# Nanobody mutations at the interface with a DUF4391 protein

The target was the DUF4391 domain-containing protein from Clostridium perfringens.

Target sequence: MDIKEVLDLPVKSVVNKKLPKNQIQGKVDKKSSDILTKDVEGIYIYSVLNKSTSNIMPYQNEDFNISEVMVLEVKLREIKNINTIRKIFHNIIPNPIILVLSYEGKIEISVGMKRLNKNDSMKVILGDIVLTKFIDLVNTESYEKKFLEQIKITSLPQLNLYELYKSLENHIVLTKFFEVVDDYIVGVDKIDKALELLNKYEKFEEEINTYEKNKKAEANFGRQMEWHVKIKKLEKKLDSLKEEMKGLC

Starting nanobody, numbered sequentially along the chain: QVQLVESGGGLVQPGGSLRLSCAASGRGLNLYAINWVRQPPGKGLEWVSGIIWFLGITTYADSVEGRFTIIRDNDKKMVYLQMTSLKTEDTAVYYCAKGGFYSEVSDLDYEGQGTQVTVSS

The two are predicted to dock like this:
């Protein structure tokens, strides 16, 4: 299955133009350039979503200038430096991108929202990059199929490119459901609740990790047991939260 | 808002050379491709060449490839179209236009009056 089918891209949006590596290498430091030489097989501007190619309106105001979303495919030889590669591409391209990293029949999808830099009119500010784990397109899990169906361009909001990109960002964050509940949400109306539950889940996990660290460092057996009790109480809350999350799937 | 103003047209003989200029101003220039389009006498607009500002990647219509060169000057916020080996069929009003990457001619945004290029003996 190719990227056009995976994302259900408009035919008019598909350009699949190879981007010479030296065009990128001239804009990054030596270490990053060497990584691109070694780990990257090819770089493709696969698709461009704009008003003309998708009939989805731009989103422009004092904080954003989103007239295009580019689908960039990077074919990898190696994944050792994947975090560096992801950052290179999200940083050097000023427009929002849907970055598809492919390796041996598997894909990682990442996005990073960009807003205008009020201090430099030639620059943008990249927000947090969110990413999936690698998804095997040959042996796709049922929960991965649920996710892929809901990130098809036609399944995302059509009002404007900001709403489309933001919804995709939310879905990518929600892929953490794969690991927590072995399932995935169904329905656009579930996104906000799912994000709320996932945030609570992650906060409880952080508290448990902190309490485990405190317990391990504690010399007094009585206080060590107090930490243990607090941990068990939080674990019960996590189990209840998992059941709520499953209820959205 | 990016604004574009073109200049540099003129009368030239076949085989001659001419350089058109496009002055860019405004915010967010890196977010655009800058394109040259032309309107031959009695015909519609046709795309000539484009440059992706932030990467400096250039593209050309088949009819001008090898003869025309699009050039960016980041410091001066200028885009040039260096035309060589001019032919009578290159006669047109040339416009500098902004758009997204790989936009159709009808979706390109331009504000200038254009600059006339006439190739004639």
């Amino acid at each position: 299955m190719d990227i056009k089918e995976v994302l259900d891209l408009p035919v008019k949006s598909v350009v699949n133009k190879k981007l010479p590596k030296n065009q990128i290498q001239g804009k990054v430091d030596k270490k990053s350039s060497d990584i691109l030489t070694k780990d990257v097989e090819g770089i493709y501007i696969y698709s461009v979503l704009n008003k003309s190619t998708s009939n989805i309106m731009p989103y422009q105001n004092e904080d954003f200038n989103i007239s295009e979303v580019m689908v960039l495919e990077v074919k990898l030889r190696e994944i050792k430096n994947i975090n560096t590669i992801r950052k290179i591409f999200h940083n050097i391209i000023p427009n929002p991108i849907i970055l598809v990293l492919s390796y041996e029949g598997k894909i990682e999808i990442s996005v990073g929202m960009k807003r205008l830099n009020k201090n430099d009119s030639m620059k943008v500010i990249l927000g947090d990059i969110v990413l999936t784990k690698f998804i095997d397109l040959v042996n796709t899990e049922s929960y991965e199929k649920k996710f892929l169906e809901q990130i098809k361009i036609t399944s995302l909001p059509q009002l404007n490119l900001y709403e489309l990109y933001k919804s995709l960002e939310n879905h990518i964050v929600l892929t953490k459901f794969f690991e927590v509940v072995d399932d995935y949400i169904v329905g656009v109306d579930k996104i906000d609740k799912a994000l709320e539950l996932l945030n609570k889940y992650e906060k409880f996990e952080e508290e448990i990790n902190t309490y485990e660290k405190n317990k391990k460092a504690e010399a007094n057996f009585g206080r060590q047991m107090e930490w243990h009790v607090k941990i068990k109480k939080l674990e019960k809350k996590l189990d209840s939260l998992k059941e709520e999350m499953k209820g959205l799937c | 808002q990016v604004q574009l103003v073109e200049s540099g047209g003129g009368l030239v003989q076949p085989g001659g050379s001419l350089r058109l200029s496009c002055a860019a101003s405004g915010r967010g220039l890196n977010l655009y491709a800058i394109n040259w389009v032309r309107q031959p006498p009695g015909k519609g607009l046709e795309w000539v060449s484009g440059i992706i500002w932030f990467l400096g990647i250039t593209t050309y219509a088949d009819s001008v490839e090898g003869r025309f060169t699009i050039i960016r000057d980041n410091d001066k916020k200028m885009v040039y179209l260096q035309m060589t080996s001019l032919k009578t069929e290159d006669t047109a009003v040339y416009y500098c236009a902004k758009g997204g990457f790989y936009s159709e001619v009808s979706d390109l945004d331009y504000e200038g009056q254009g600059t006339q290029v006439t190739v004639s003996s």

Nothing was measured in the lab: every structure and every effect on binding was a computed prediction.

## The CDR2 loop

With leucine in place of the binder's Phe54, predicted affinity for the target fell. In the starting nanobody, this CDR2 ring rested against target loop residues Ile93 and Pro94. Leucine kept the hydrophobic character but gave up the flat aromatic face. The design could not be placed reliably on the target, so there were no new contacts to explain the loss, and the starting nanobody remained the parent sequence.

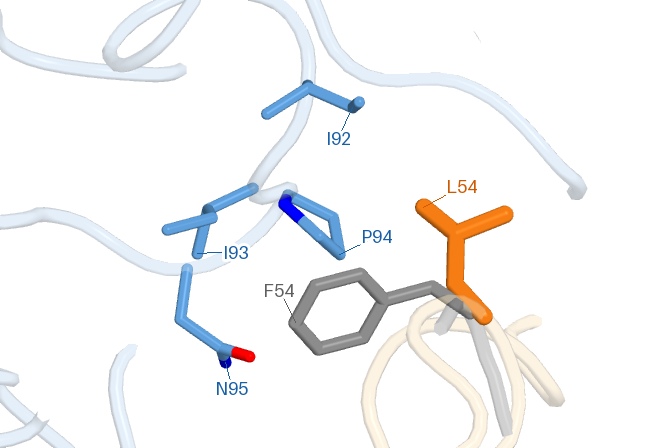
Leucine in place of binder Phe54 near target Ile93 and Pro94, with the old side chain in gray, the new one in orange and target residues in blue. Only one of the repeated predictions is pictured each time, with dashes for its possible hydrogen bonds; the description keeps to bonds found in a majority of the models.

The next design had valine in place of the binder's Leu55, and modelled binding worsened sharply. Leucine had lain against target Leu19 and Lys27. Valine is shorter and branches next to the backbone, so it may have lost reach or strained the loop, though no dependable model of the complex emerged to show either. The mutation was dropped.

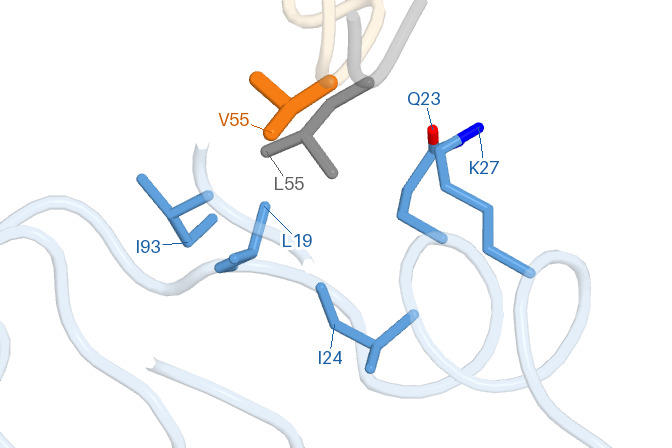
Valine in place of binder Leu55, with target Leu19, Gln23, Ile24, Lys27 and Ile93.

Glycine in place of the binder's Phe54 was expected to weaken binding. It removed the whole side chain that had met target Ile93 and Pro94, and it allowed the backbone more freedom. A looser CDR2 was one possible cause, but the bound arrangement was too uncertain to say. The parent sequence stayed as it was.

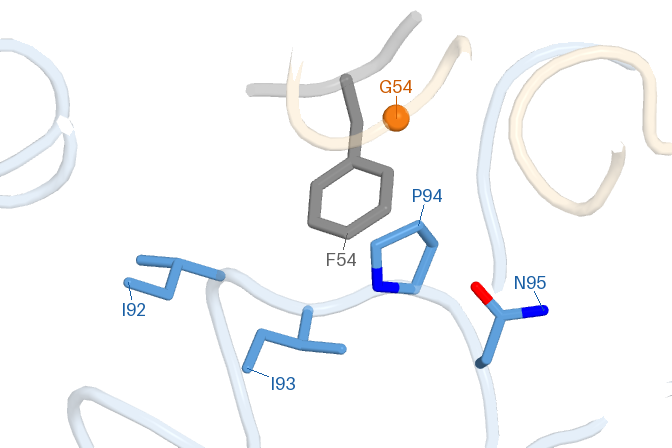
Glycine in place of binder Phe54, beside the target stretch from Ile92 to Asn95.

## Contacts across the three CDRs

When phenylalanine was introduced in place of Tyr102 in the parent sequence, predicted binding improved. The CDR3 tyrosine had touched target Val15 and Lys17 and formed a hydrogen bond with the lysine. Phenylalanine gave up that bond, kept both neighbours and also reached the target's strand residues Ile45 and Val48, while binder Phe101 gained contact with target Asn95. Without its hydroxyl, the ring probably settled more easily into this largely nonpolar patch. This design became the parent sequence.

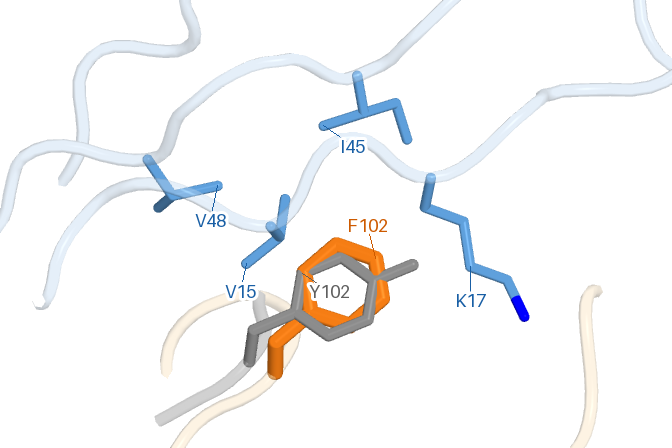
Phenylalanine in place of binder Tyr102, among target Val15, Lys17, Ile45 and Val48.

With serine in place of the binder's Leu55, computed affinity dropped. The leucine's contact with target Leu19 gave way to a serine contact with target Ile92, and the nanobody shifted. Binder Ile57 now met target Leu19 and Ile24, and binder Ile52 met target Pro94, but binder Arg27 lost its hydrogen bonds to the target backbone at Asn117 and Lys118. Leucine may have helped set the orientation of the whole binder, and it was retained.

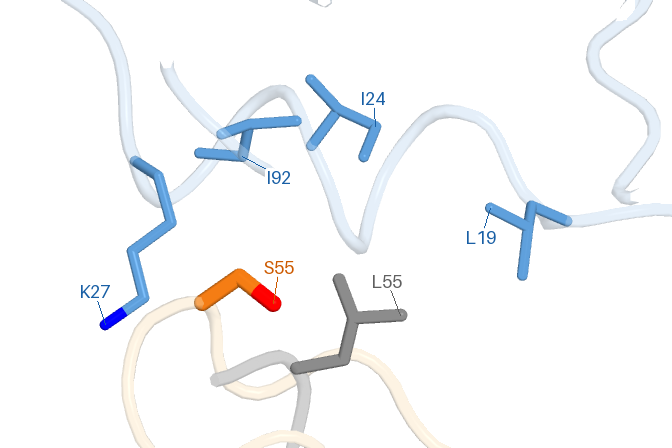
Serine in place of binder Leu55, with target Leu19, Ile24, Lys27 and Ile92.

In CDR1, the mutation examined was histidine in place of Leu31, and predicted binding worsened. Histidine kept the leucine's contacts with target Asn65, Pro94 and Asn95 and added a hydrogen bond to the Pro94 backbone. Binder Tyr32 also gained a bond to target Gln60. However, binder Arg27 let go of target Lys118, and binder Lys77 lost its bond to target Ser121. The new bonds may not have repaid the cost of burying a more polar side chain, and the parent sequence kept leucine.

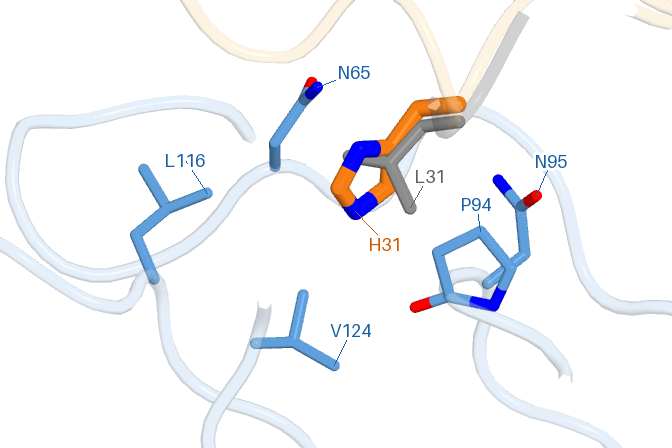
Histidine in place of binder Leu31, with target Asn65, Pro94, Asn95, Leu116 and Val124.

Serine in place of the binder's Gly28 was expected to leave binding about as it was. Both residues made the same backbone-to-backbone hydrogen bond with target Ser121, an interaction that needs no side chain. Binder Arg27 again lost its hold on target Lys118, and binder Lys77 its bond to target Ser121, suggesting that those contacts counted for little on their own. The mutation was not carried forward.

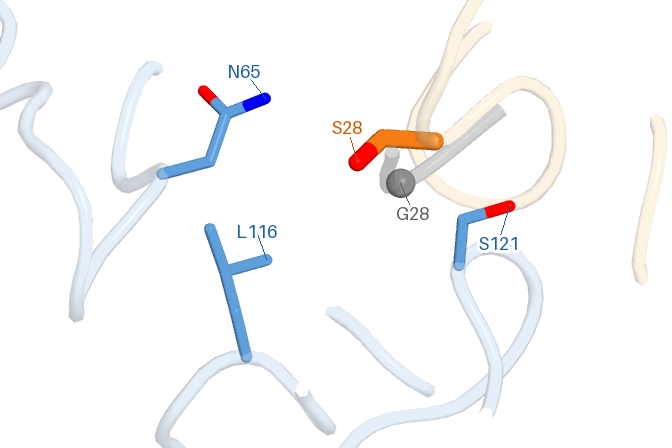
Serine in place of binder Gly28, near target Asn65, Leu116 and Ser121.

When asparagine was put in place of Phe54 in the parent sequence, modelled binding was greatly weakened. Phenylalanine had covered target Ile93 and Pro94 while its backbone bonded to target Lys27. A polar amide may have fitted that surface poorly, but the design gave no trustworthy bound structure, so the cause remained open. It was set aside.

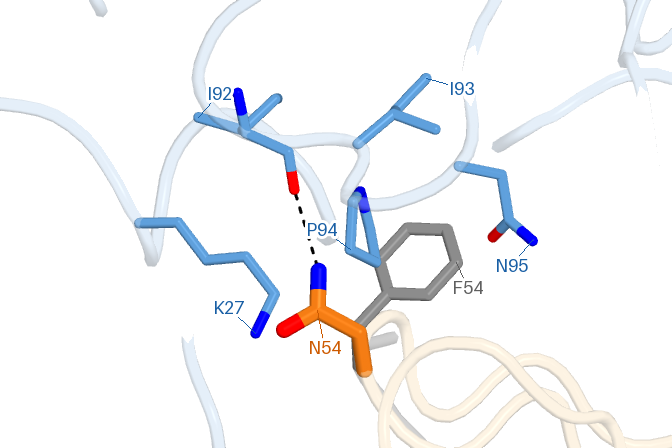
Asparagine in place of binder Phe54, with target Lys27 and Ile92 through Asn95.

## The CDR3 and CDR1 loops

With phenylalanine in place of the binder's Asp107, predicted affinity fell. The CDR3 aspartate had formed a hydrogen bond with Ser52 on a target helix, whereas the ring only leaned against that serine. Contacts between binder Phe102 and target Val48, and between binder Lys77 and target Met122, also disappeared. A small polar partner seemed to suit the serine better than hydrophobic bulk, and aspartate stayed.

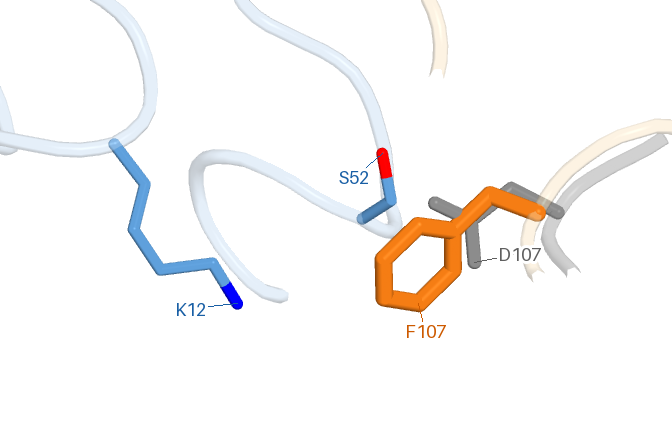
Phenylalanine in place of binder Asp107, near target Lys12 and Ser52.

Another design carried arginine in place of the binder's Phe101, and computed binding became much worse. The ring had sat against target Met70 and Asn95, with its backbone bonded to target Glu68. Arginine lay elsewhere, bonding to the backbone of target Lys12 and touching target Thr53. Binder Gly100 took over the bond to Glu68, and binder Phe102 lost target Val48. The charged side chain appeared unable to fill the ring's place beside the methionine, and it was rejected.

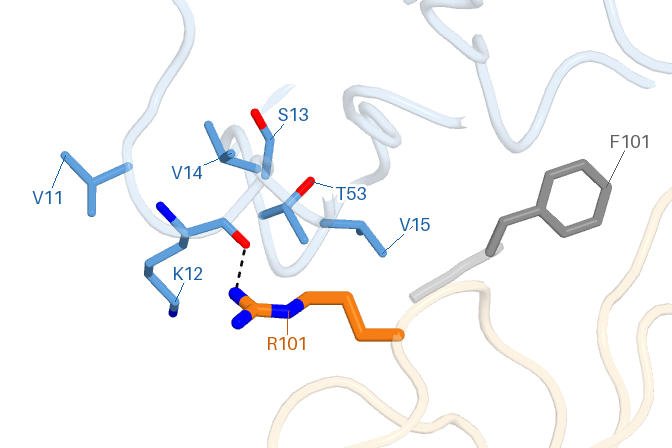
Arginine in place of binder Phe101, with the old binder laid onto the new pose and target Val11 through Val15 and Thr53 drawn.

Arginine in place of the binder's Asn30 was expected to weaken binding severely. This CDR1 asparagine had fitted against target Pro94 and Met122 and formed a hydrogen bond with the Met122 backbone, linking two target loops. A long, charged side chain probably could not reproduce that close fit, although its position could not be modelled with confidence. The parent sequence kept asparagine.

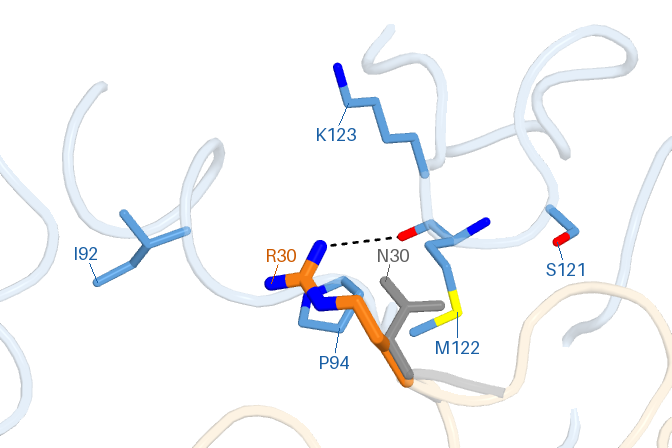
Arginine in place of binder Asn30, with target Ile92, Pro94, Ser121, Met122 and Lys123.

When arginine was introduced in place of Gly26 in the parent sequence, predicted binding was weakened. Glycine had only grazed target Ser121, and arginine found no consistent partner. Next door, binder Arg27 lost its bonds to the target backbone at Asn117 and Lys118. The mutation may have changed the shape of the loop or set two positive charges too close together, and it was not kept.

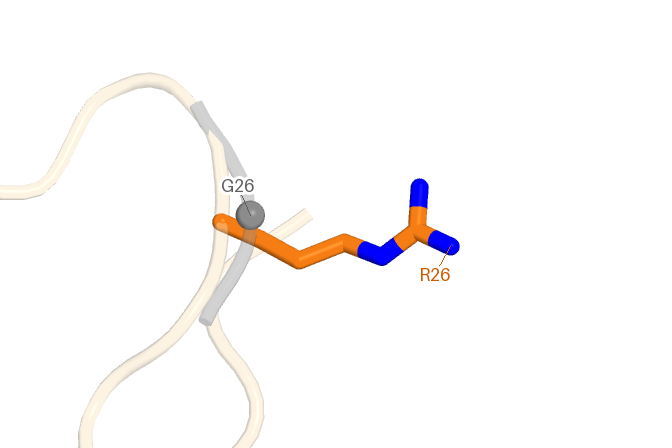
Arginine in place of binder Gly26, with the old binder laid onto the new pose and no target residue near enough to draw.

With tryptophan in place of the binder's Phe101, modelled affinity rose. Tryptophan preserved the backbone bond to target Glu68 and the contact with Met70, and lay against target Pro94 where phenylalanine had met Asn95. Binder Phe102 also gained contacts with Glu68 and Met70. Elsewhere, binder Phe54 traded packing against target Ile93 for Lys27, and CDR1 lost some contact with target Asn95 and Met122. The larger ring plausibly filled this hydrophobic site more completely. The design, now carrying Trp101 and Phe102, became the parent sequence.

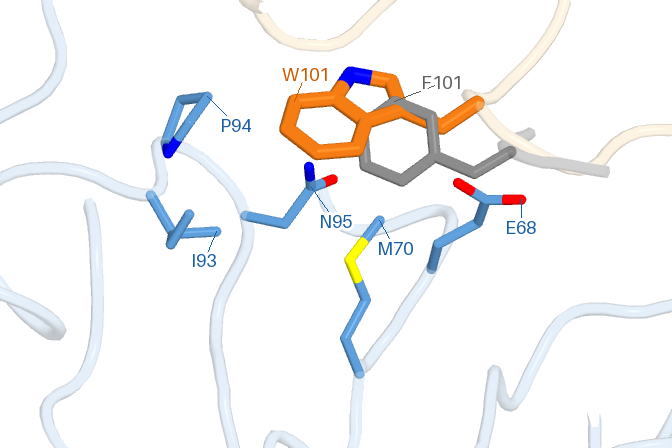
Tryptophan in place of binder Phe101, among target Glu68, Met70, Ile93, Pro94 and Asn95.

## The CDR2 and CDR1 loops

The next mutation was serine in place of the binder's Phe54, and predicted binding improved greatly. The ring had touched target Lys27, Ile92 and Pro94, with a backbone bond to Lys27, while serine touched only Pro94. Around it, binder Leu55 regained target Lys27, binder Asn30 rested on target Met122 again, and binder Leu31 recovered its backbone bond to target Asn95. CDR3 gave up the contacts it had just gained, Trp101 with target Pro94 and Phe102 with target Glu68 and Met70.

A small side chain may have let the neighbouring residues settle without making the loop as flexible as glycine would. However, leucine, glycine and asparagine had all been tried before Trp101 was present, so serine's advantage might also have depended on that background. Ser54 joined the parent sequence.

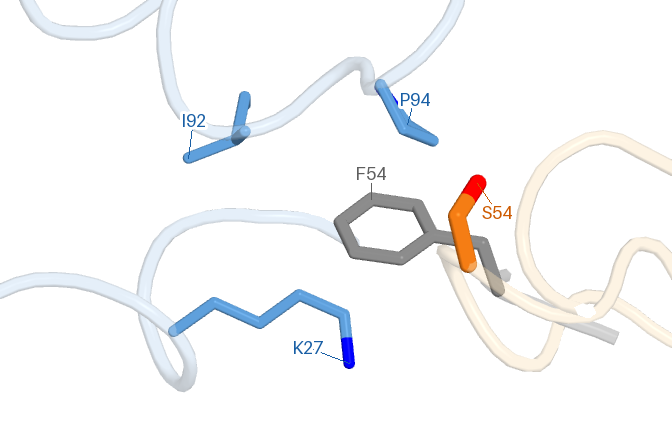
Serine in place of binder Phe54, with target Lys27, Ile92 and Pro94.

Asparagine in place of the binder's Ile57 was expected to weaken binding. Isoleucine had rested against Gln23 on a target helix, and asparagine formed a hydrogen bond with it instead. CDR1 gained backbone bonds to target Ser121 and Met122, but binder Leu55 lost target Leu19, and binder Leu31 and Trp101 lost their bonds to target Asn95. Nonpolar packing here seemed more useful than a hydrogen bond that had to compete with water. Isoleucine was retained.

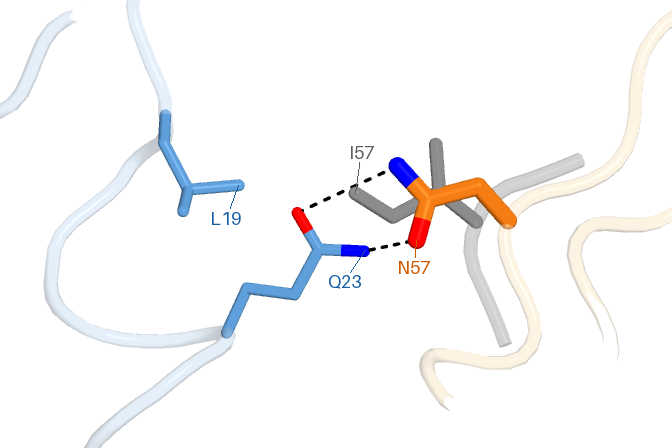
Asparagine in place of binder Ile57, beside target Leu19 and Gln23.

When lysine was put in place of Arg27 in the parent sequence, computed binding was essentially unchanged. Arginine had bonded to the target backbone at Asn117 and Lys118 and lain along Lys118 and Ser121. Lysine kept the positive charge but only the Ser121 contact, which suggested that those hydrogen bonds were dispensable. The mutation was not adopted.

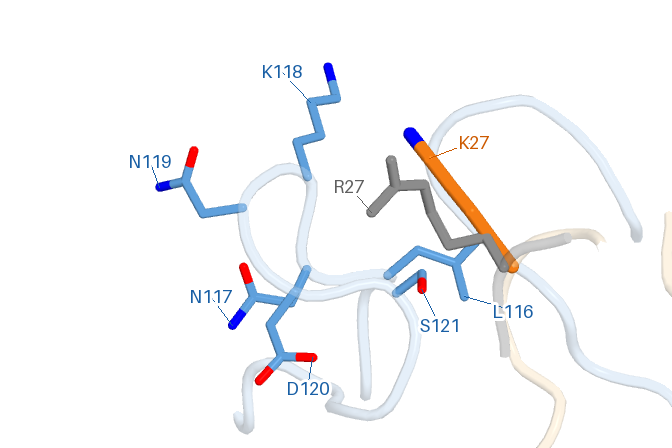
Lysine in place of binder Arg27, along the target stretch from Leu116 to Ser121.

## The whole interface

The best design carried serine in place of Phe54, tryptophan in place of Phe101 and phenylalanine in place of Tyr102. It was predicted to bind far better than the starting nanobody, and its interface was modelled with confidence.

Final sequence: QVQLVESGGGLVQPGGSLRLSCAASGRGLNLYAINWVRQPPGKGLEWVSGIIWSLGITTYADSVEGRFTIIRDNDKKMVYLQMTSLKTEDTAVYYCAKGGWFSEVSDLDYEGQGTQVTVSS

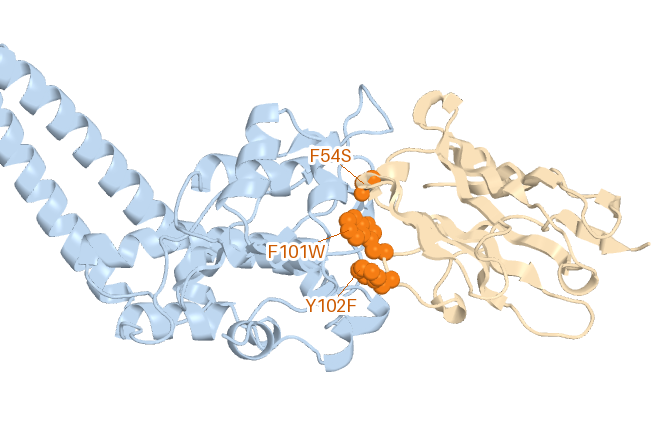
The final complex, with the target in pale blue, the binder in pale orange and the side chains that differ from the start as orange spheres.

In CDR3, the predictions favored a pair of aromatic side chains: tryptophan at binder position 101, against target Ile45, Met70 and Ile93 and bonded to Glu68 and Asn95, and phenylalanine at 102, against target Val15, Lys17, Ile45 and Val48. Aspartate at binder position 107 suited target Ser52. In CDR2, they favored leucine at 55 and isoleucine at 57, covering target Leu19, Gln23 and Lys27, with serine at 54, at least alongside Trp101. In CDR1, they favored a compact asparagine at 30 to bond with the backbone of target Met122, a nonpolar leucine at 31 and glycine at 26, while serine at 28 and lysine at 27 were tolerated.

The binder changes that the predictions disfavored most were arginine at 30 or 101, valine at 55 and asparagine at 54. They also argued against leucine or glycine at 54, arginine at 26, phenylalanine at 107, and the polar replacements tried at 31, 55 and 57, even where these added a hydrogen bond.